# Recognizing a surface of loops and helix on a high-potential iron-sulfur protein

A protein surface that mixes nonpolar side chains with hydroxyls, amides and exposed backbone poses a double problem. A binder must fit the nonpolar groups closely enough to displace water, while leaving each polar group either solvated or paired. The site examined here, formed by loops and a short helix on a high-potential iron-sulfur protein from Betaproteobacteria, presented such a mixture to a nanobody.

Target sequence: MQTSRRQFMIVAASLASSAALLSKESQAAEMLSESDPTAQTLGYKENATKVDKAKFPKYQAGEACDNCSLYQGKAGAANGPCPIYAGKLVAAKGWCNAYVKKA

Starting nanobody sequence: QVQLQESGGGLVQPGGSLRLSCTASESISSLRVIGWYRQISGKERELVARIIIIPDLEDYSDSVKGRFTITRDNTKNTVYLQMNSLKRGDTAVYYCNAVGVRRGRAQSIWGQGTQVTVSS

Structure prediction before any mutation:
């Protein structure tokens, strides 16, 4: 476990894994907004059933972030990080046009 | 494992231009995100520009919009960063970064970095 103290105004986390990575891990990850310009271009919806199928014909029923190869959220969590959005949190039941089915 | 090789850094006067290259050891079309971060001395790495591969979508930091352009050449497995109107504040080590999917998981890979110095 490695941590470094930064000159940022960061609320110190009391997590047992305190080390150099804590300054980044102690910041709450931002939830992706559907109004985000990249999210709008990719057709991101927090609820996959609301996807505009006419604009994004790739979408198939049953696809969601929680079964996407890019999704980094834990099983059962309501949301999790996605590298498409620079680590912002996406809804587990959401969808976007960057979707890659898990093998 | 994908490896990234940067080139094109160097010394340039303010107002000048450089083009950075990042060549991947595997097809860029198999990646999901590829682009550039930079580390200004004494600061954390920050995003400069990147391409989300499918659909092909460019994403730029505000500090470089209108001056930098990211492009790719799939036949050469190379991503380019054209840097115009360079300022002293652009001095940094520039790193290539890619995200791909291996065994169903996202995997982030970094190059070794190339120095860009803007000085008169």
């Amino acid at each position: 476990m490695q941590t470094s103290r930064r000159q940022f105004m960061i609320v110190a986390a009391s997590l047992a894994s305190s080390a150099a990575l804590l300054s980044k891990e102690s910041q709450a990850a931002e939830m992706l907004s559907e109004s985000d310009p990249t999210a709008q271009t990719l057709g991101y919806k927090e609820n996959a059933t609301k996807v505009d199928k006419a604009k994004f014909p790739k979408y198939q029923a049953g696809e969601a972030c929680d079964n996407c190869s890019l999704y980094q959220g834990k099983a059962g969590a309501a949301n999790g990080p996605c590298p498409i959005y620079a680590g912002k949190l996406v809804a587990a039941k959401g969808w976007c046009n960057a979707y890659v089915k898990k093998a | 494992q994908v490896q990234l090789q940067e080139s094109g850094g160097g010394l340039v006067q303010p107002g000048g231009s450089l083009r950075l290259s990042c060549t991947a050891s595997e097809s860029i079309s198999s990646l999901r995100v590829i682009g550039w971060y930079r580390q200004i001395s004494g600061k954390e790495r920050e995003l400069v520009a990147r391409i989300i591969i499918i659909p092909d979508l460019e994403d730029y930091s505000d500090s470089v919009k209108g001056r930098f352009t990211i492009t790719r050449d799939n036949t050469k497995n190379t991503v380019y960063l054209q840097m115009n109107s360079l300022k002293r504040g652009d001095t940094a080590v520039y790193y290539c970064n890619a995200v791909g999917v291996r065994r169903g998981r996202a995997q982030s890979i970094w190059g070794q970095g190339t120095q860009v110095t803007v000085s008169s």

Structures and outcomes alike were computed, so every verdict rested on a predicted interface rather than an assay. Each design was made from the best one so far, called the baseline, and compared with it. All mutations were in the nanobody, whose binding loops are CDR1, CDR2 and CDR3. Numbering is sequential along each chain and follows no antibody scheme.

## CDR3 beside target Ser69

Design 1 introduced p.Arg105Gln in CDR3, where the arginine only grazed target Ser69. The mutation was predicted to be tolerated, and the starting sequence remained the baseline. Glutamine made the same marginal contact, which suggested that the positive charge at this position contributed little to recognition.

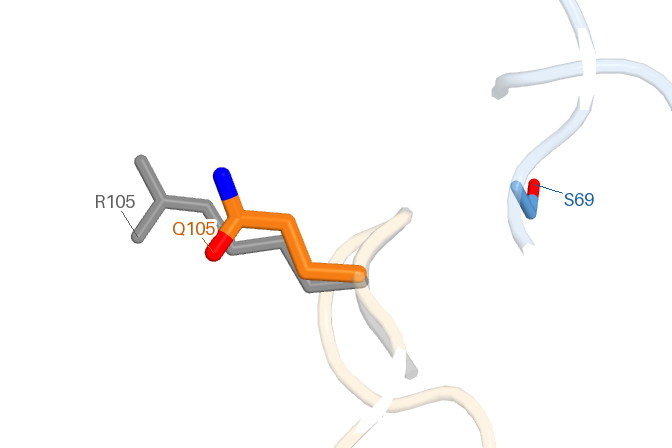
Close-up of p.Arg105Gln and target Ser69, with the old side chain in gray, the new one in orange and the target in blue. Throughout, dashed lines are the polar contacts of just the one model drawn; some don't hold up in repeat predictions, and the text doesn't count them.

The neighboring glycine, also barely in reach of target Ser69, was changed by p.Gly104Leu in design 2. Affinity was expected to stay about the same, and the mutation was not kept. Leucine settled against target Ala103 as the nanobody shifted. A new contact with the end of the target chain may have been worth too little to matter.

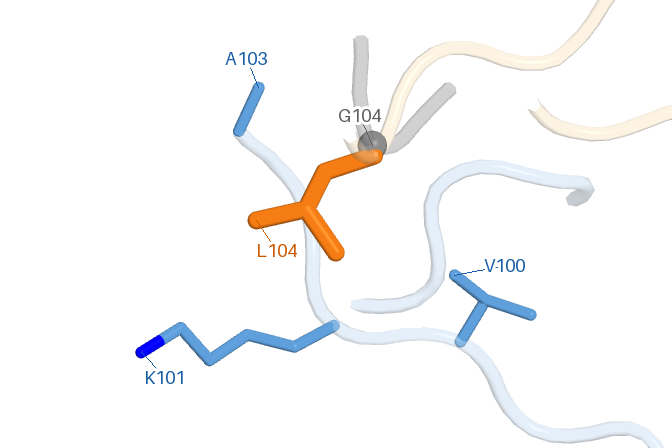
The p.Gly104Leu mutation with target Val100, Lys101 and Ala103, the old binder laid onto the new pose.

## Around target Leu70, Pro83 and Ile84

Design 3, p.Ile52Trp, replaced a CDR2 isoleucine that lay against target Ile84. It was a far poorer predicted binder and was discarded. The nanobody could no longer be placed reliably on the target. Both side chains are hydrophobic, so shape was the likely difficulty: a broad, rigid indole may not have fitted the space that isoleucine occupied.

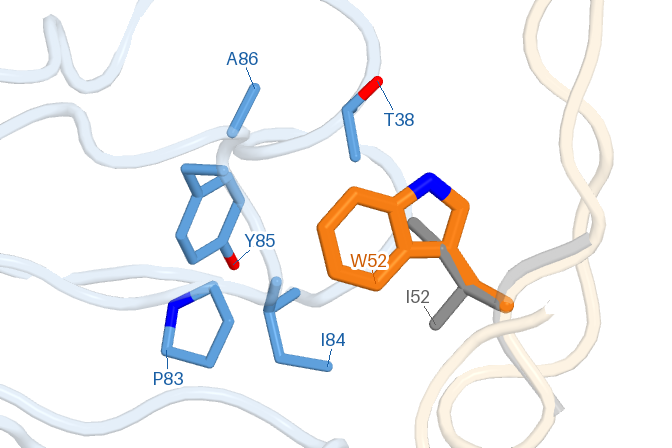
The p.Ile52Trp variant laid onto the earlier pose, with target Thr38, Pro83, Ile84, Tyr85 and Ala86.

In design 4, p.Arg105Tyr + p.Ala106Ile altered the arginine near target Ser69 and an alanine resting on target Leu70. Predicted binding hardly changed, so the baseline stood. In a shifted pose, Tyr105 found no consistent partner, while Ile106 met target Gln72 and Pro83 instead of Leu70. The larger side chain appeared to have traded one patch of surface for another.

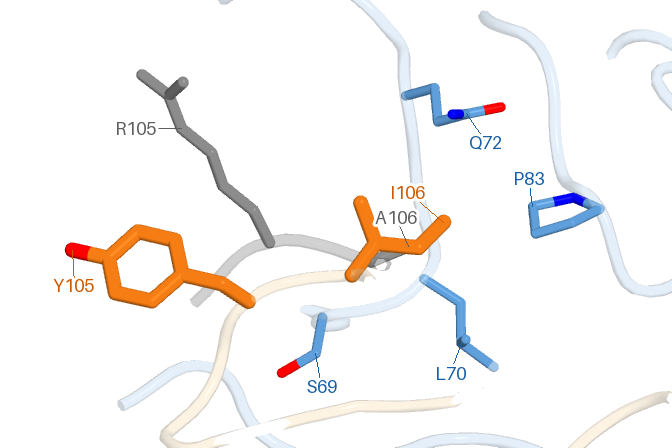
The p.Arg105Tyr + p.Ala106Ile pair with target Ser69, Leu70, Gln72 and Pro83.

## The target helix and neighboring loops

Design 5 combined p.Arg32Gln + p.Arg50Glu + p.Leu57Pro. In the baseline, Arg32 touched target Leu70 and Leu57 touched Thr41 of the target helix. Arg50 hydrogen-bonded to the backbone of target Pro83 and Ile84 and leaned on Ala86. The combination was predicted to be severely damaging, gave no dependable pose and was dropped. Glutamate cannot donate hydrogen bonds to backbone carbonyls as arginine does, and proline restricts the main chain. Either could have mattered, but the three effects were inseparable.

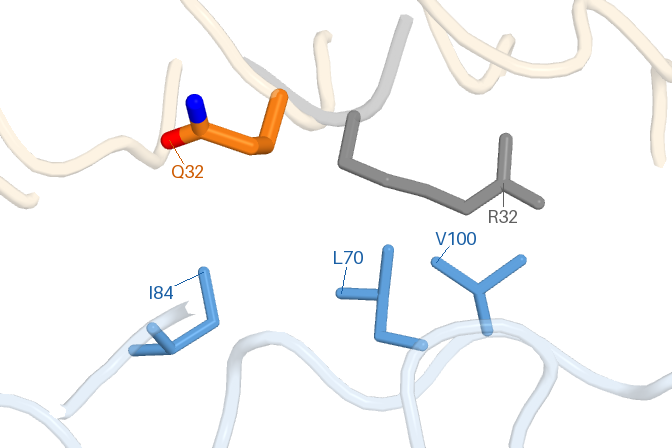
The p.Arg32Gln mutation with target Leu70, Ile84 and Val100.

Design 6 carried p.Leu57Phe + p.Val101Pro, changing the leucine on target Thr41 and a CDR3 valine that covered target Ser69 and Leu70. This pair was expected to reduce affinity sharply and was not retained. No convincing arrangement of the complex emerged. The aromatic ring may have crowded the helix, or proline may have distorted CDR3.

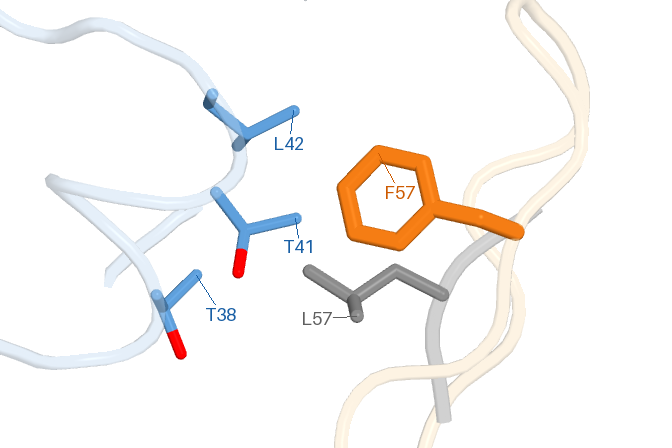
The p.Leu57Phe mutation with target Thr38, Thr41 and Leu42.

With p.Arg32Ile + p.Leu57Arg + p.Gly104Ser, design 7 altered residues that contacted target Leu70, Thr41 and, faintly, Ser69. It was predicted to diminish binding greatly, leaving the baseline in place. Its position on the target was uncertain. Putting a charge where leucine had packed was one plausible cause, although the other mutations could have contributed.

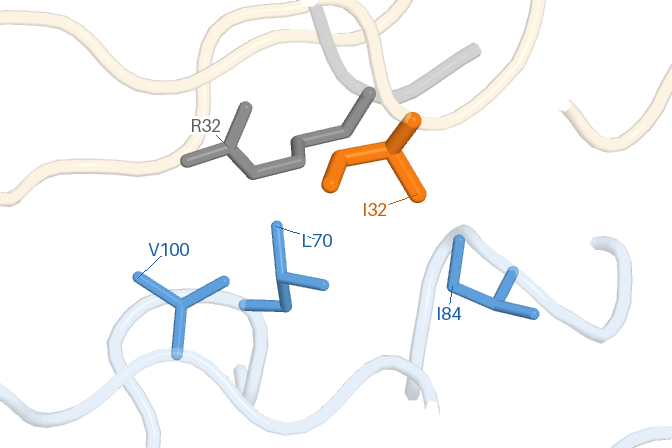
The p.Arg32Ile mutation with target Leu70, Ile84 and Val100.

Design 8 applied p.Ile52Thr + p.Pro55Lys to CDR2 residues that sat against target Ile84 and Leu42, respectively. The result was a much poorer predicted binder, which lacked a well-defined pose and was set aside. Both mutations brought polar groups to positions facing hydrocarbon, where they would presumably lose water without gaining a partner.

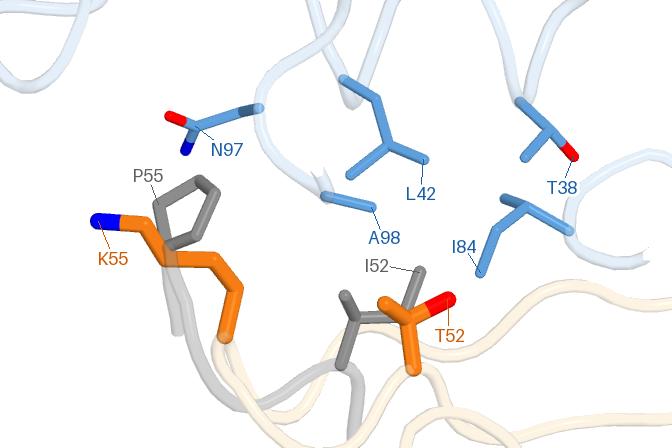
The p.Ile52Thr + p.Pro55Lys pair with target Thr38, Leu42, Ile84, Asn97 and Ala98.

In design 9, p.Leu57Ser alone changed the residue lying on target Thr41. It was expected to reduce affinity and was not adopted. The complex could not be modelled with confidence. Although serine might seem a natural partner for threonine, it was probably too short and polar to replace the packing that leucine supplied.

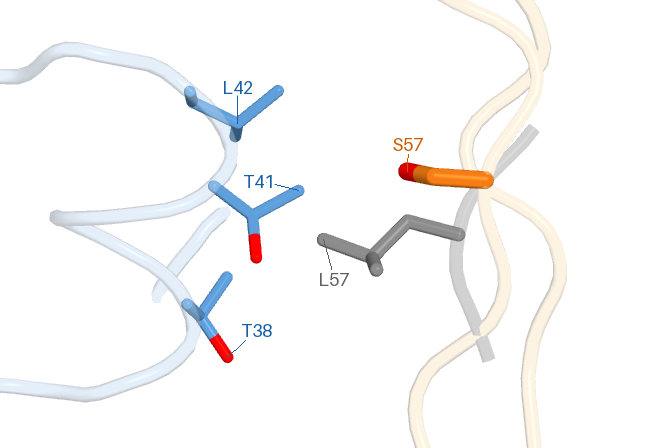
The p.Leu57Ser mutation with target Thr38, Thr41 and Leu42.

## CDR1 and its neighbors across the site

Design 10 brought together p.Arg32Glu + p.Val33Ile + p.Ala106Met. Arg32 and Ala106 had both contacted target Leu70, and Val33 had contacted target Ile84. The set was predicted to boost binding greatly, and all three mutations entered the baseline.

The pose shifted, with Glu32 still on target Leu70, Ile33 covering target Pro83 as well as Ile84, and Met106 spanning target Leu70, Gln72 and Pro83. Elsewhere, binder Val101 gained target Val100, while binder Val99 lost target Pro83. Fuller coverage of this largely nonpolar patch was the likely benefit. Flexible methionine reached new partners without leaving Leu70, as isoleucine had in design 4, but no single mutation could be credited.

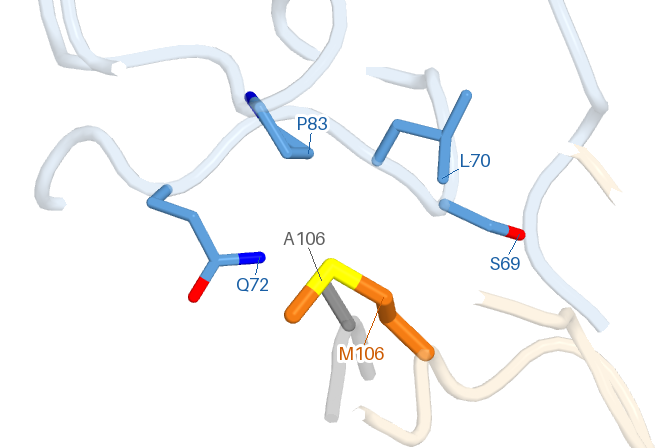
The p.Ala106Met mutation with target Ser69, Leu70, Gln72 and Pro83.

Design 11 introduced p.Ile33Asp + p.Leu57Ile + p.Val101Ile. Ile33 lay on target Pro83 and Ile84, Leu57 now on target Thr38 and Thr41, and Val101 on target Ser69, Leu70 and Val100. The mutations were predicted to be highly damaging and were rejected. No reliable pose remained. Burying aspartate against nonpolar residues seemed the most obvious cost, though the two conservative changes might also have disturbed the fit.

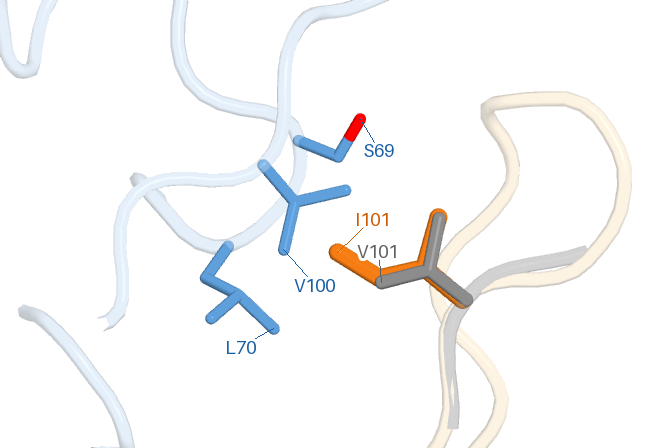
The p.Val101Ile mutation with target Ser69, Leu70 and Val100, the variant laid onto the earlier pose.

In design 12, p.Glu32Ser + p.Ile54Thr + p.Leu57Val shortened the glutamate on target Leu70, an isoleucine skimming target Leu42, and the leucine on target Thr38 and Thr41. This was a poorer predicted binder, so the baseline held. After a shift in pose, Ser32 kept target Leu70, Thr54 brushed target Leu42 and Ala98, and Val57 retained only target Thr41. Reduced coverage of the helix offered a possible explanation.

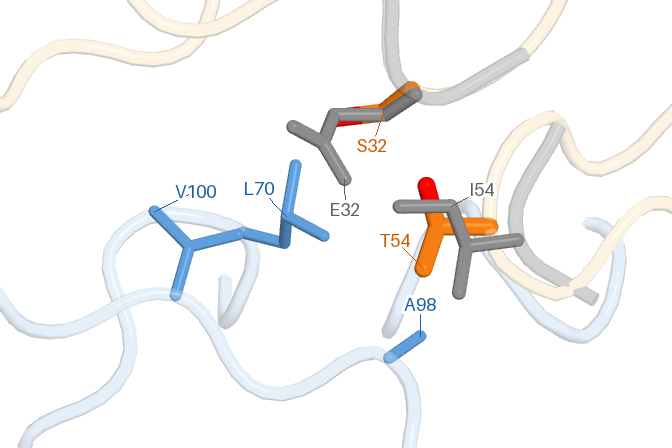
The p.Glu32Ser + p.Ile54Thr mutations with target Leu70, Ala98 and Val100.

Design 13 made the single mutation p.Ile54Val at the fringe of target Leu42. It was predicted to be tolerated but brought no gain and was not kept. Valine made the same glancing contact, implying that the extra carbon of isoleucine did little in this pose.

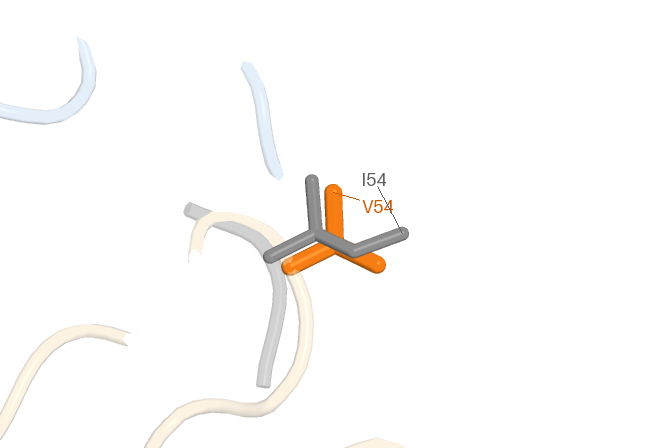
The p.Ile54Val mutation, with no target residue close enough to be drawn.

Design 14, p.Glu32Arg + p.Ile33Val + p.Arg103Asp, restored the original CDR1 residues at positions contacting target Leu70, Pro83 and Ile84. It also reversed a CDR3 charge just within reach of target Ala103. Expected affinity was essentially unchanged, and the baseline was retained.

In the adjusted pose, Arg32 lightly touched target Leu70, Ile84 and Val100, Val33 lay on target Ile84, and Asp103 stayed marginal. Binder Arg50 gained target Tyr85, and binder Val99 recovered target Pro83. Because the advantage of design 10 survived both reversions, Met106 was probably its main source, although compensation by Asp103 could not be excluded.

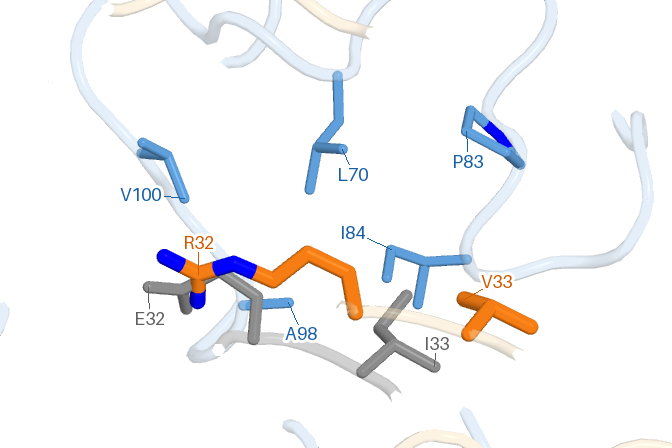
The p.Glu32Arg + p.Ile33Val mutations with target Leu70, Pro83, Ile84, Ala98 and Val100.

## The target's Pro83 loop and the CDR3 flank

Design 15 paired p.Arg50Pro + p.Leu57Val. The arginine had hydrogen-bonded to the backbone of target Pro83 and Ile84, and the leucine had covered target Thr38 and Thr41. The pair was predicted to diminish binding severely and was abandoned. No trustworthy pose was obtained. Proline could not supply those hydrogen bonds and may have strained the nanobody's backbone, while valine may have added a packing defect.

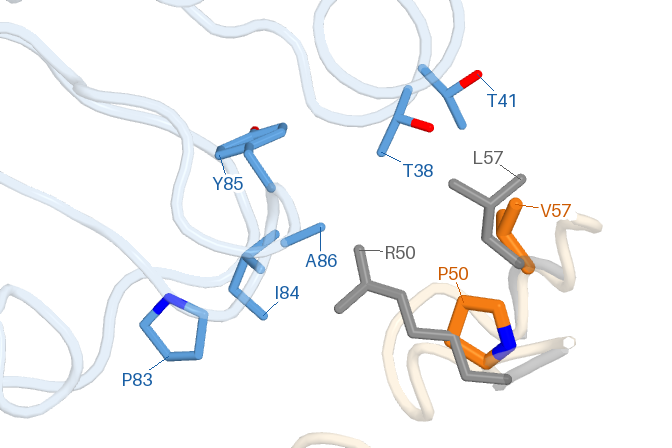
The p.Arg50Pro + p.Leu57Val variant laid onto the earlier pose, with target Thr38, Thr41 and Pro83 through Ala86.

Design 16, p.Gln107Leu, changed a CDR3 glutamine that had no persistent contact with the target. The mutation was predicted to be advantageous and joined the baseline. Leucine had no steady partner either, so direct contacts did not explain the gain. The pose shifted, which left open an indirect effect through the shape of the loop.

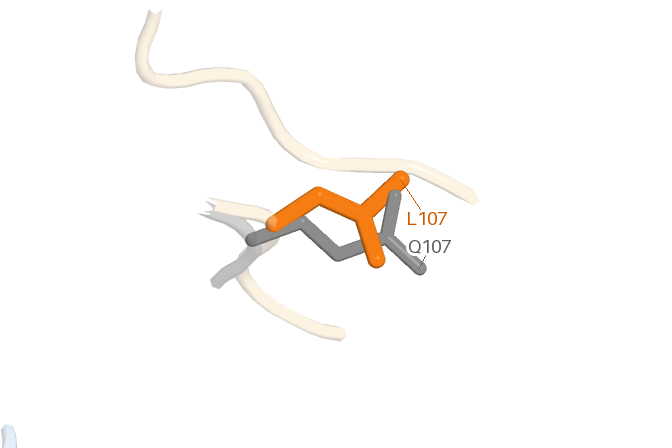
The p.Gln107Leu mutation, with the old binder laid onto the new pose and no target residue near enough to be drawn.

In design 17, p.Ile33Met + p.Gly104Ala replaced the isoleucine on target Pro83 and Ile84 and a glycine whose backbone by then hydrogen-bonded to target Ser69. Together they were expected to reduce affinity greatly, and neither was carried forward. Yet both positions kept those contacts, Ala104 added target Ala103, and binder Arg50 moved its packing from target Ala86 to Ile84. These modest changes did not account for so large a loss.

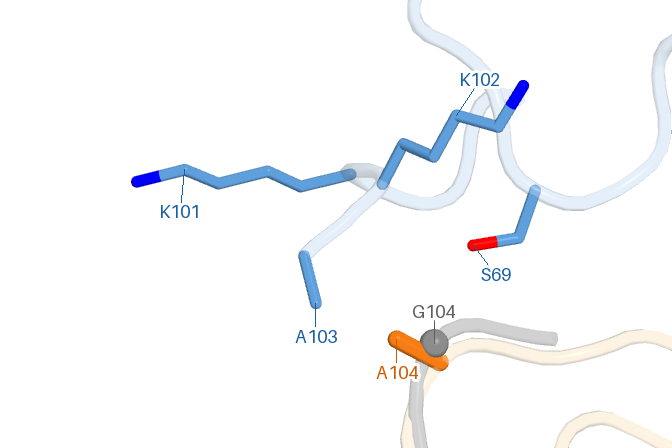
The p.Gly104Ala mutation with target Ser69, Lys101, Lys102 and Ala103.

## CDR2 along the target helix

Design 18 placed p.Leu57Lys at the position covering target Thr38 and Thr41. It was a far poorer predicted binder, and leucine stayed. Lysine still lay against both threonines and even formed a hydrogen bond to Thr38. That bond presumably failed to repay the cost of partly desolvating a charge and immobilizing a flexible side chain.

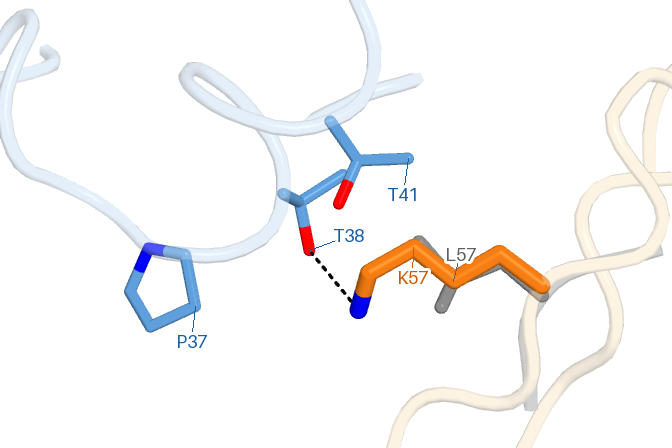
The p.Leu57Lys mutation with target Pro37, Thr38 and Thr41.

Design 19 combined p.Pro55Ala + p.Glu58Pro, changing the proline on target Leu42 and a glutamate without a regular target partner. The pair was expected to enhance affinity and became the baseline. As the pose shifted, Ala55 only skimmed target Thr41 and Leu42, binder Ile54 gained target Ala98, and binder Met106 lost target Pro83. Relocating the proline may have favored a better-fitting CDR2 conformation, but neither mutation was tested alone.

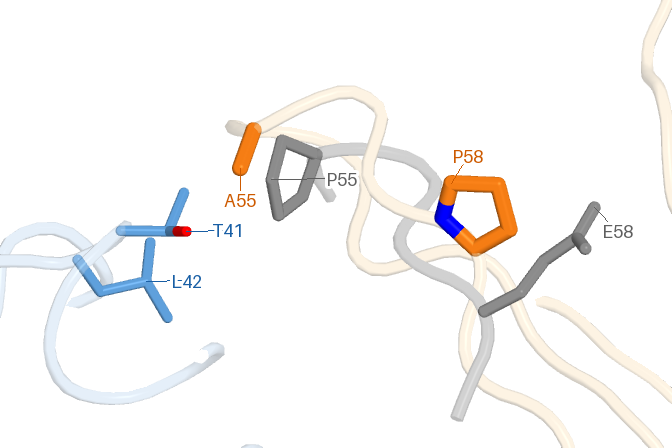
The p.Pro55Ala + p.Glu58Pro pair with target Thr41 and Leu42.

## The interface as a whole

Design 19 was the best overall, carrying p.Arg32Glu + p.Val33Ile + p.Pro55Ala + p.Glu58Pro + p.Ala106Met + p.Gln107Leu. It was a far better predicted binder than the starting nanobody, and its interface was modelled with confidence.

Final nanobody sequence: QVQLQESGGGLVQPGGSLRLSCTASESISSLEIIGWYRQISGKERELVARIIIIADLPDYSDSVKGRFTITRDNTKNTVYLQMNSLKRGDTAVYYCNAVGVRRGRMLSIWGQGTQVTVSS

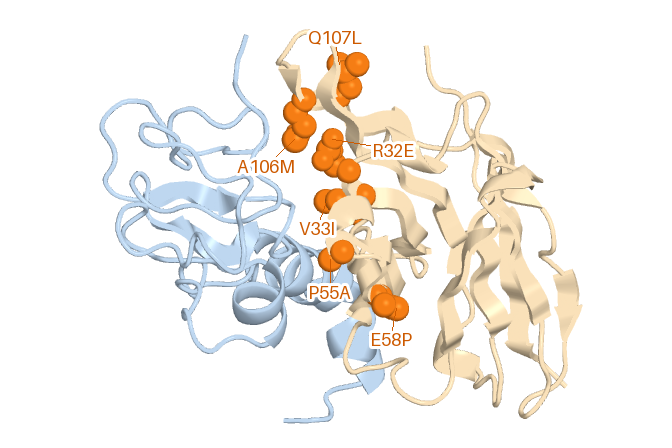
The whole final complex, with the target in pale blue, the binder in pale orange and the side chains that differ from the start as orange spheres.

The predictions favored closely fitted nonpolar side chains around a few hydrogen bonds involving backbone. On the binder, Ile33 and Ile52 covered target Ile84, Val101 lay across target Ser69, Leu70 and Val100, and the long, flexible Met106 bridged target Leu70 and Gln72. Arg50 donated hydrogen bonds to the backbone of target Pro83 and Ile84, while the backbone of Gly104 paired with target Ser69. Against the helix, leucine was preferred at binder position 57, and every design that replaced it was a poorer predicted binder.

There was more latitude at binder positions 32, 103 and 105, where charge seemed to matter little, and valine could stand in for isoleucine at 33 and 54 in the backgrounds tested. Leu107 and the Ala55 and Pro58 pair were favored despite making little direct contact.

The clearest things to avoid were a bulky aromatic ring at binder position 52 and a small polar or positively charged side chain at 57. Evidence from combined mutations also argued against replacing Arg50, placing aspartate at 33 or proline at 101, and pairing Met33 with Ala104. Overall, the predictions favored side chains that matched the size and polarity of the surface beneath them, and an added contact alone was no assurance of better predicted binding.